Our starting design is a nanobody against ThiS, a thiamine biosynthesis protein from Campylobacter.

The target: MVEIKVNGEILHFNISLSVSELLEFKNFKTERIAVELDGKILKKSFWNSTKITNGQIYEIVELVGGG

The starting nanobody: EVQLQASGGGLVQAGGSLRLSCAASGRISDRYTMAWFRQAPGKEREFVTAIFWRVDIYSYTDSVKGRFTISRDNAKNTVYLEMNSLKPEDTAVYYCATGENGWFGFGRDEGGYEYWGQGTQVTVSS

Predicted complex (target, then binder):
Amino acid sequence: MVEIKVNGEILHFNISLSVSELLEFKNFKTERIAVELDGKILKKSFWNSTKITNGQIYEIVELVGGG
Amino acid sequence: EVQLQASGGGLVQAGGSLRLSCAASGRISDRYTMAWFRQAPGKEREFVTAIFWRVDIYSYTDSVKGRFTISRDNAKNTVYLEMNSLKPEDTAVYYCATGENGWFGFGRDEGGYEYWGQGTQVTVSS
């Protein structure tokens, strides 16, 4: 059982996921977002190899000024 | 096109338990989230919990964490809410809803839900 925070919301997971897989399930437009893990930018090249583990804090933000 | 039917509500004493069901008819996108909201008399409808249709990723509002458990059975097109340690403040009409939610909030924003059930009354007496 894994618990993380994403944009201030606590999510619970019964399965093992990468950051890429999480973004895919929520249909994020990956070319339009940035991901912060525990206060540091997580480069796109690391999304597939970064596992969702208990206690991580993510911020997902839109890169364009539309929001 | 998607119809939702919530059931399982009733009258229960504080400390008791109930299990709600939300049965969907029609086709639900794999990207959709099923959520429970509730509305107490005189209050705005509030988020309770949500779960993804495709995978076991879920969230709870703080006031029900540890007491409520959401689950799904994709073969039956049904989502359940097991409510334990019920309190009078849990008294509300409970609505299930489904749809694609927004980029943020992962299921807490009512605007992300296209289809809503009629609701089922839960009453917790002290």

Residues are numbered straight along each chain, with no antibody scheme. Every structure and every effect on binding here is a computed prediction, and none is measured.

The nanobody's CDR2 lies along a target strand and the loop after it, with hydrogen bonds from Ser59, Tyr58 and Asp56 to the backbone of target Ile10, His12 and Asn14. Its Phe52, Val55 and Ile57 cover a largely hydrophobic patch that includes target Leu11, Phe13 and Phe25. From CDR3, Trp103 and Phe106 lean on target Phe28, Phe104 meets target Val61, and Arg108 meets target Glu9. Arg31 in CDR1 rests against target Asn27, and framework Lys65 forms a salt bridge with target Glu3.

Each design mutates the parent sequence, meaning the best nanobody so far.

## Design 1

With Tyr58 to Trp, Glu100 to Arg and Gly107 to Leu, predicted binding comes out stronger than for the parent sequence. Trp58 keeps the backbone bond to target His12 and spreads its larger ring onto target Met1 and Phe13. In CDR3, Leu107 now lies against target Glu9, and both it and Arg108 hydrogen-bond to that residue through their backbones. Arg100 finds no lasting partner. These gains seem to outweigh losses such as Asp56's bond to target Asn14, and all three mutations carry forward.

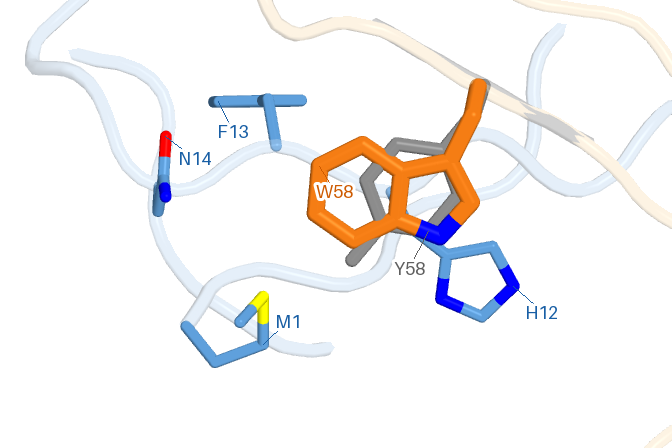
Tyr58 to Trp beside target Met1, His12, Phe13 and Asn14, with the old side chain gray, the new one orange and the target's residues blue. Here and below, any dashes link polar atoms that lie close in one sampled model; the text follows the consensus of the predictions, so the two can differ.

## Design 2

According to the prediction, the variant with Arg31 to Ile, Asp56 to Ile and Ser59 to Tyr binds far worse than the parent sequence. It cannot be placed reliably, so we reason from the old contacts. Isoleucine cannot replace Arg31's salt bridge to target Glu24, and tyrosine may be too bulky where Ser59 reaches the target backbone.

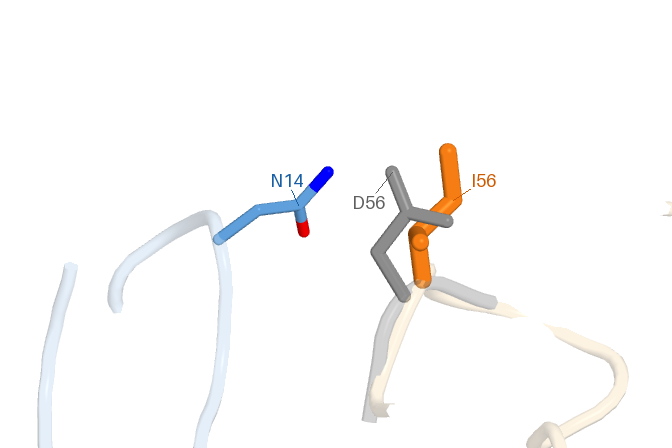
Asp56 to Ile near target Asn14.

## Design 3

Asp56 to Phe with Phe104 to Ile likely disfavors complex formation, and strongly. The pose is uncertain. In the parent, Phe104 sits against target Phe28, Ile60, Val61 and Glu62, while Asp56 only grazes the target. A branched side chain at 104 or a ring at 56 could be responsible.

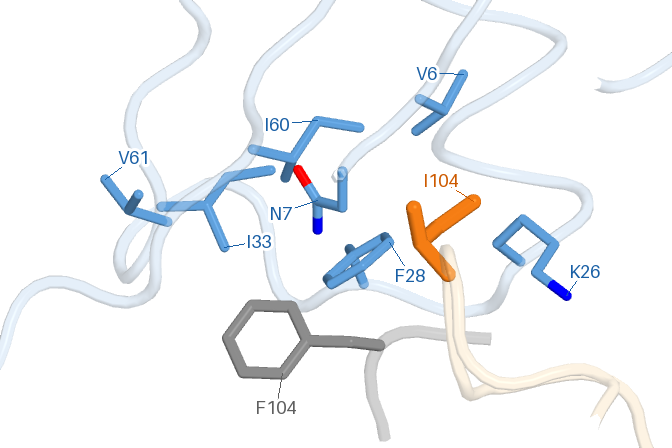
Phe104 to Ile among target Phe28, Ile33, Ile60 and Val61.

## Design 4

Changing Asp56 to Leu and Phe104 to Asn hurts predicted binding badly. Again there is no trustworthy structure. Polar asparagine may suit the greasy surroundings of Phe104 poorly, but we have also traded Asp56's charge for a hydrophobic group again.

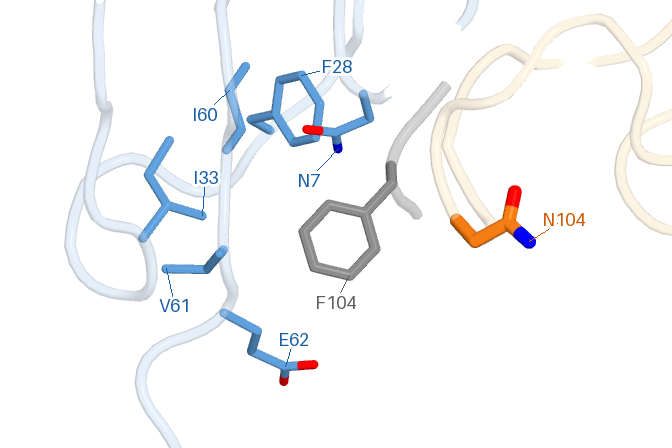
Phe104 to Asn, laid onto the parent's pose, near target Phe28, Ile60 and Val61.

## Design 5

The bottom line on Asp56 to Asn, Ser59 to Ile and Trp103 to His is much poorer predicted binding. With the placement unresolved, the cause is open. Isoleucine lacks Ser59's hydroxyl, and histidine offers less surface than Trp103 laid against target Phe28, Lys29, Arg32 and Glu62.

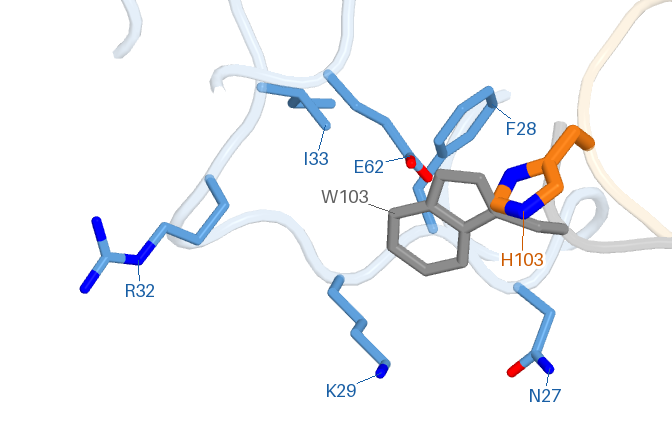
Trp103 to His near target Phe28, Lys29, Arg32 and Glu62.

## Design 6

With Ser59 to Thr and Arg108 to Glu, computed binding comes out weaker than for the parent sequence. Threonine preserves the hydrogen bond to the backbone of target Ile10. Glu108 keeps its backbone bond too, but the salt bridge to target Glu9 becomes a meeting of negative charges. That repulsion is the likelier culprit.

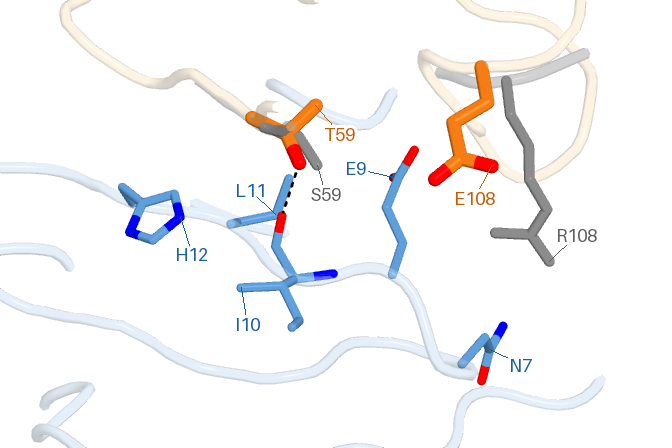
Ser59 to Thr and Arg108 to Glu along target Glu9, Ile10, Leu11 and His12.

## Design 7

The variant with Asp56 to Ser, Phe104 to Leu and Gly105 to Lys is predicted to bind worse than the parent sequence. No dependable pose emerges. The backbone of Gly105 was bonded to target Lys26, and a lysine here could restrict the loop while bringing positive charges together.

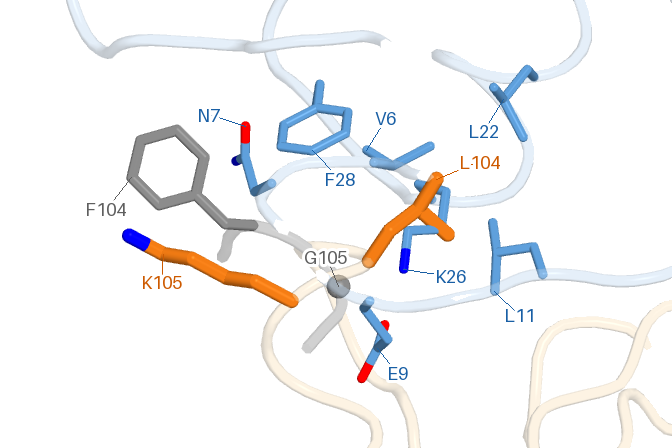
Phe104 to Leu and Gly105 to Lys, laid onto the parent's pose, near target Asn7, Lys26 and Phe28.

## Design 8

Arg31 to Lys with Phe104 to Leu likely leaves complex formation about unaffected. Lys31 loses the salt bridge to target Glu24, and Leu104 merely brushes target Asn7 and Phe28. Apparently neither old set of contacts is essential, which points to position 56 or 105 for the previous design's loss. We keep the parent.

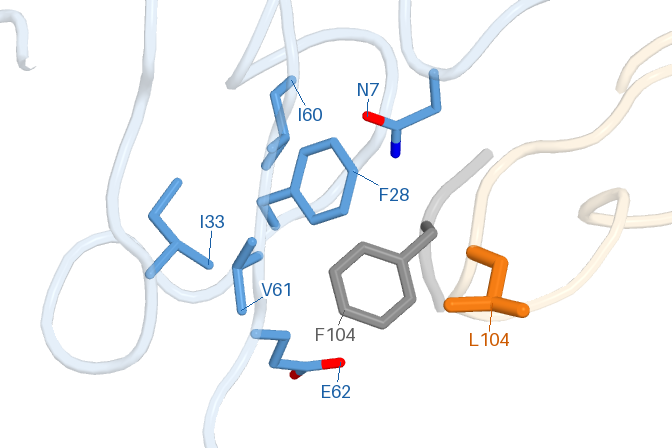
Phe104 to Leu near target Asn7, Phe28, Ile60 and Val61.

## Design 9

Changing Trp58 to Gln, Ser59 to Met and Leu107 to His sharply hurts modelled binding. We get no reliable view of the complex, but all three positions held the target strand. The design gives up the ring over target His12, the hydroxyl at target Ile10 and the leucine against target Glu9.

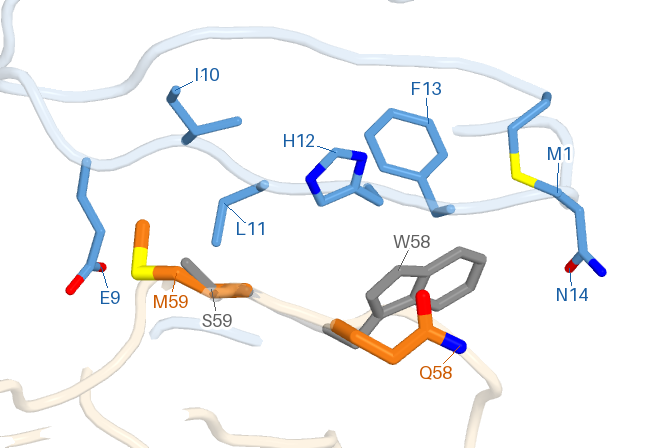
Trp58 to Gln and Ser59 to Met, laid onto the parent's pose, beside target Met1, Ile10, His12 and Phe13.

## Design 10

For Arg31 to His, Asp56 to Glu and Leu107 to Thr, the bottom line is poorer predicted binding. The pose is again in doubt, and threonine may cover target Glu9 less well. Every replacement of Asp56 has accompanied a loss, even this one that keeps its charge. Its faint contacts don't explain that, and it never changes alone.

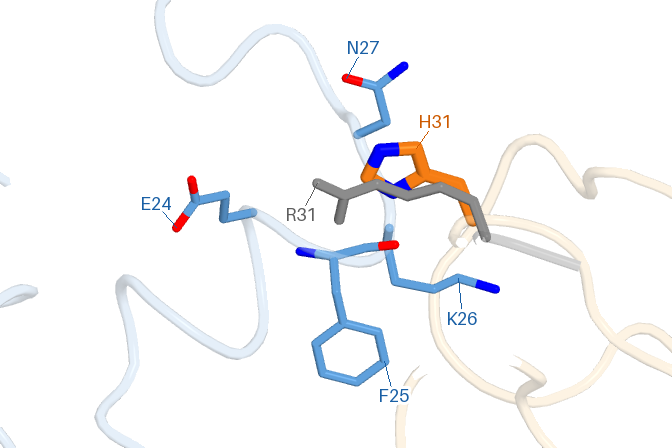
Arg31 to His facing target Glu24, Phe25, Lys26 and Asn27.

## Design 11

With Val55 to Ile, Gly102 to Ala and Leu107 to Lys, predicted binding comes out weaker than for the parent sequence. Ile55 adds contact with target Ile15, and Ala102 gains a backbone bond to target Lys26. But Lys107 lets go of target Glu9 despite their opposite charges, and Arg108's backbone bond there disappears. Losing that anchor plausibly outweighs the gains.

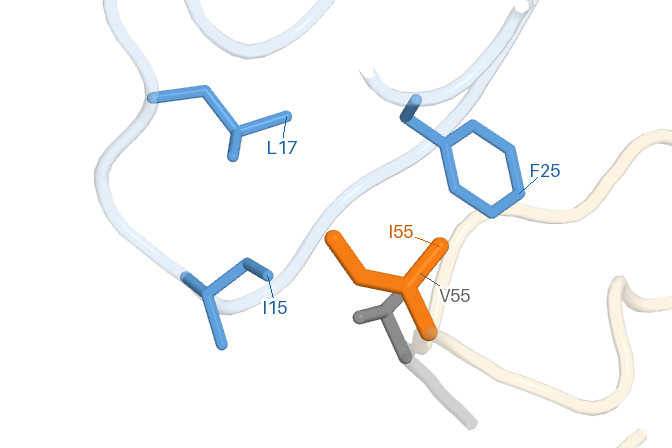
Val55 to Ile beside target Ile15, Leu17 and Phe25.

## Design 12

According to the prediction, the variant with Ser59 to Gly, Leu107 to Arg and Arg108 to His binds worse than the parent sequence. Its position on the target is unsettled. Glycine removes the hydroxyl that reached target Ile10, while the other mutations replace the side chains holding target Glu9. Either could loosen the grip on this strand.

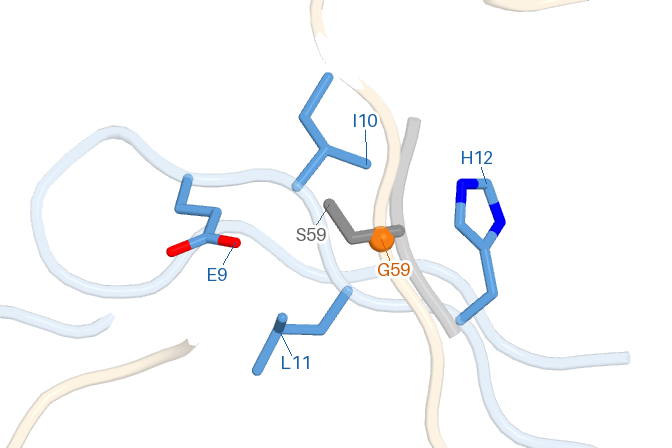
Ser59 to Gly opposite target Glu9, Ile10, Leu11 and His12.

## Design 13

Gly102 to Arg with Phe104 to Gly likely favors complex formation, and by a wide margin. The ring's hydrophobic contacts go, and Gly104 instead pairs backbone to backbone with target Lys26. Asn101 gains a backbone bond to target Asn27, while Arg102 only skims those target residues. Glycine's flexibility may let CDR3 settle against the helix end, though we cannot separate the mutations. This becomes the parent sequence.

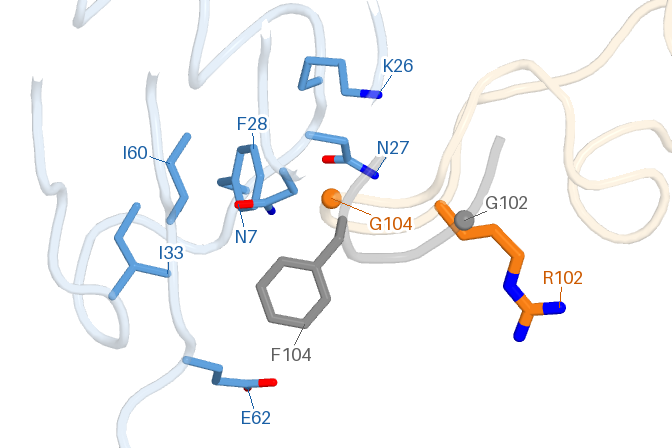
Phe104 to Gly and Gly102 to Arg near target Lys26, Asn27 and Phe28.

## Design 14

Changing Asn101 to Leu, Trp103 to Gly and Phe106 to Leu helps predicted binding. Gly103 trades the ring's contacts with target Lys29 and Glu62 for a backbone pairing with target Asn27. Leu101 keeps its own backbone bond there, and Leu106 stays against target Glu9. Arg31 switches from target Glu24 to hydrogen bonds with target Asn27, and Phe52 gains contact with target Lys26. A slimmer loop seems to fit more closely, and all three mutations carry forward.

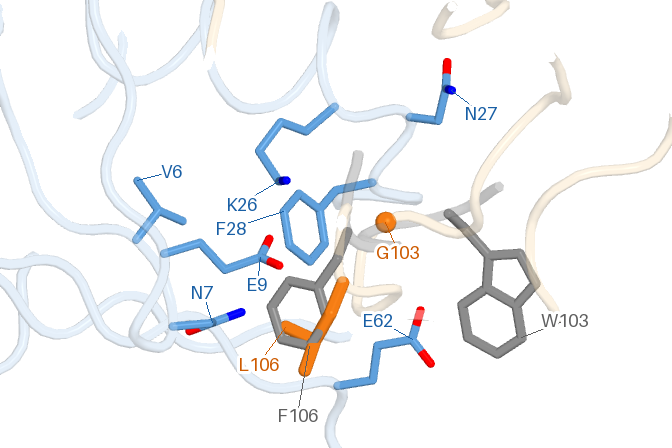
Trp103 to Gly and Phe106 to Leu near target Glu9, Lys26, Asn27 and Phe28.

## Design 15

The bottom line on Val55 to Asp, Arg100 to Thr and Gly103 to Ile is far poorer predicted binding. Asp55 brings a charge to a hydrophobic patch and nearly loses target Phe25. Ile103 touches target Phe28 and Lys29 but forfeits the backbone pairing with target Asn27. Both are plausible costs. Position 100 has little contact before or after.

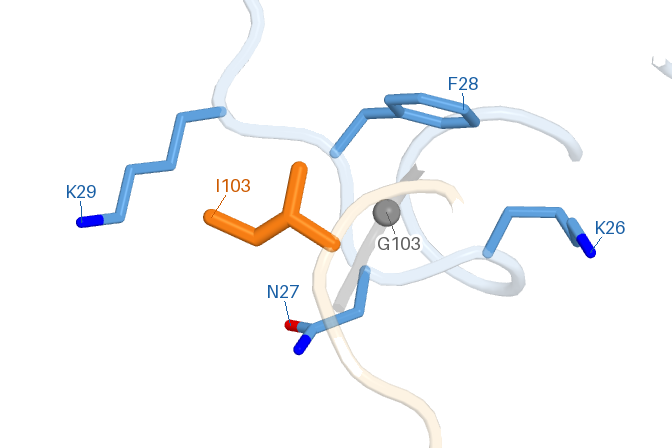
Gly103 to Ile beside target Lys26, Asn27, Phe28 and Lys29.

## Design 16

With Trp58 to Ser and Arg100 to Thr, computed binding comes out much weaker than for the parent sequence. Ser58 keeps the backbone bond to target His12 but loses the ring's coverage of target Met1, His12 and Phe13. That suggests the bond alone is not enough. Still, Thr100 appears in this large drop and the previous one, so an indirect effect remains possible.

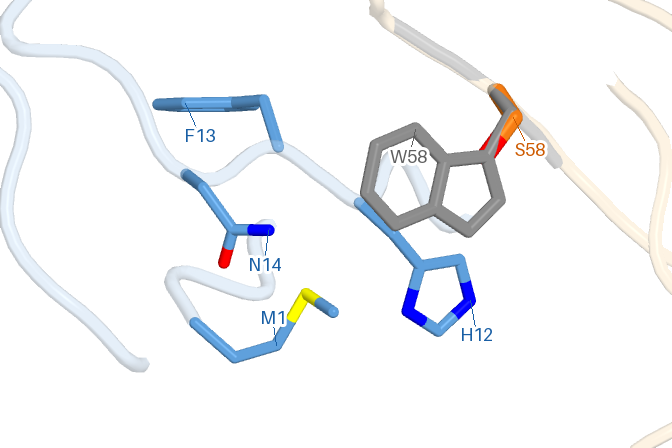
Trp58 to Ser beside target Met1, His12, Phe13 and Asn14.

## Design 17

The variant with Arg31 to Lys, Arg102 to Lys and Leu107 to Phe is predicted to bind worse than the parent sequence. Phe107 keeps hold of target Glu9 and adds target Leu11, while Lys102 remains peripheral. Lys31 exchanges the hydrogen bonds to target Asn27 for a salt bridge to target Glu24, which the nanobody's Arg54 loses. Lysine was tolerated at 31 earlier, so it may cost more in this arrangement, but the contacts don't settle the cause.

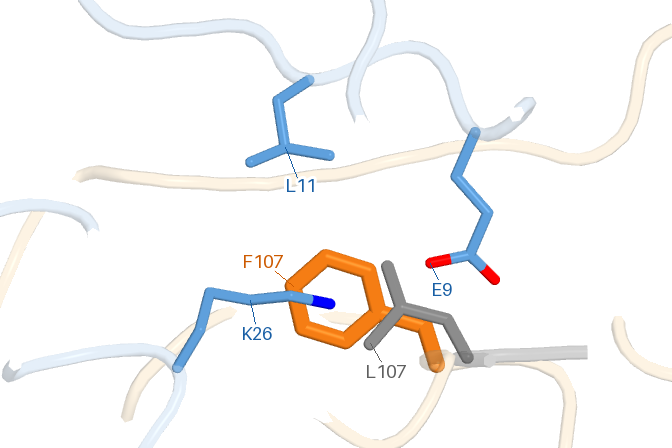
Leu107 to Phe near target Glu9, Leu11 and Lys26.

## Design 18

Val55 to Phe, Leu101 to Ile and Arg108 to His together likely leave complex formation about unchanged. Phe55 moves off target Phe25 onto target Ile15, Leu17, Glu21 and Glu24. Ile101 and His108 keep their backbone bonds, but the salt bridge to target Glu9 goes, as do Arg31's bonds to target Asn27. Gains and losses may cancel, and the parent stays.

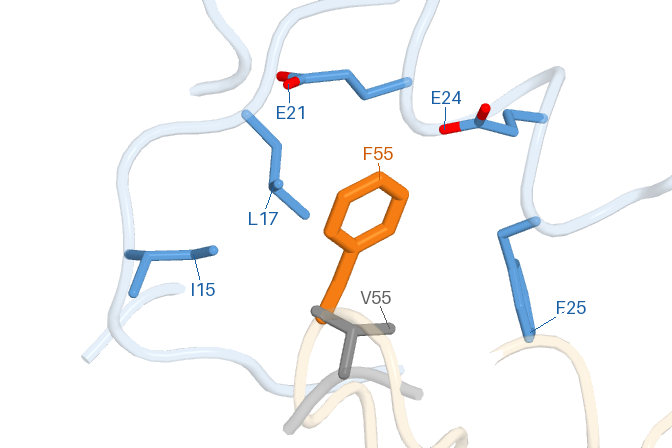
Val55 to Phe among target Ile15, Leu17, Glu21, Glu24 and Phe25.

## What this target wants

The best sequence is design 14, which also carries the mutations of designs 1 and 13: EVQLQASGGGLVQAGGSLRLSCAASGRISDRYTMAWFRQAPGKEREFVTAIFWRVDIWSYTDSVKGRFTISRDNAKNTVYLEMNSLKPEDTAVYYCATGRLRGGGLLRDEGGYEYWGQGTQVTVSS

Its interface is modelled with confidence, and it is predicted to bind far better than the starting nanobody.

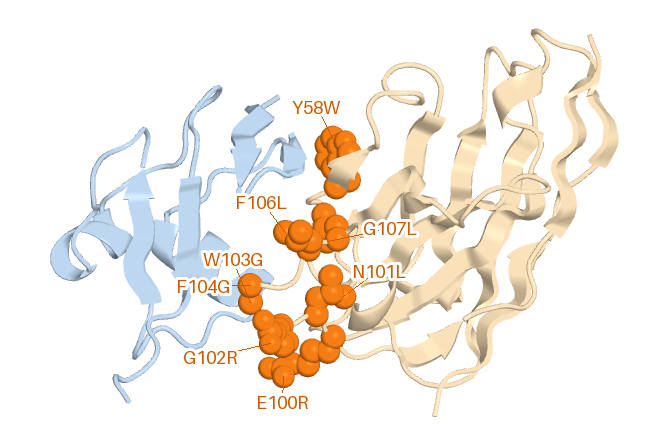
The whole final complex, with the target pale blue, the nanobody pale orange and the side chains that differ from the start as orange spheres.

Since mutations always came in groups, advice on single positions is inference. Along the target strand, the predictions favor a large aromatic at nanobody position 58, serine's small hydroxyl at 59, and leucine at 107 against target Glu9. Arginine suits 108, although histidine can be tolerated there. Framework Lys65 supplies a salt bridge to target Glu3.

Over the patch around target Phe25, they favor hydrophobic side chains at nanobody positions 52, 55 and 57, with Arg54 pairing with target Glu24. Near target Lys26 and Asn27, they favor a slim CDR3, with glycines at 103 and 104 and leucine at 106, so that the backbone at 101 and 103 can join Arg31 in bonding to target Asn27.

What they disfavor is negative charge at nanobody position 55 or 108, positive charge at 107, a small side chain at 58 and a branched one at 103. Asp56 and Arg100 are safest left in place, although their contacts don't tell us why.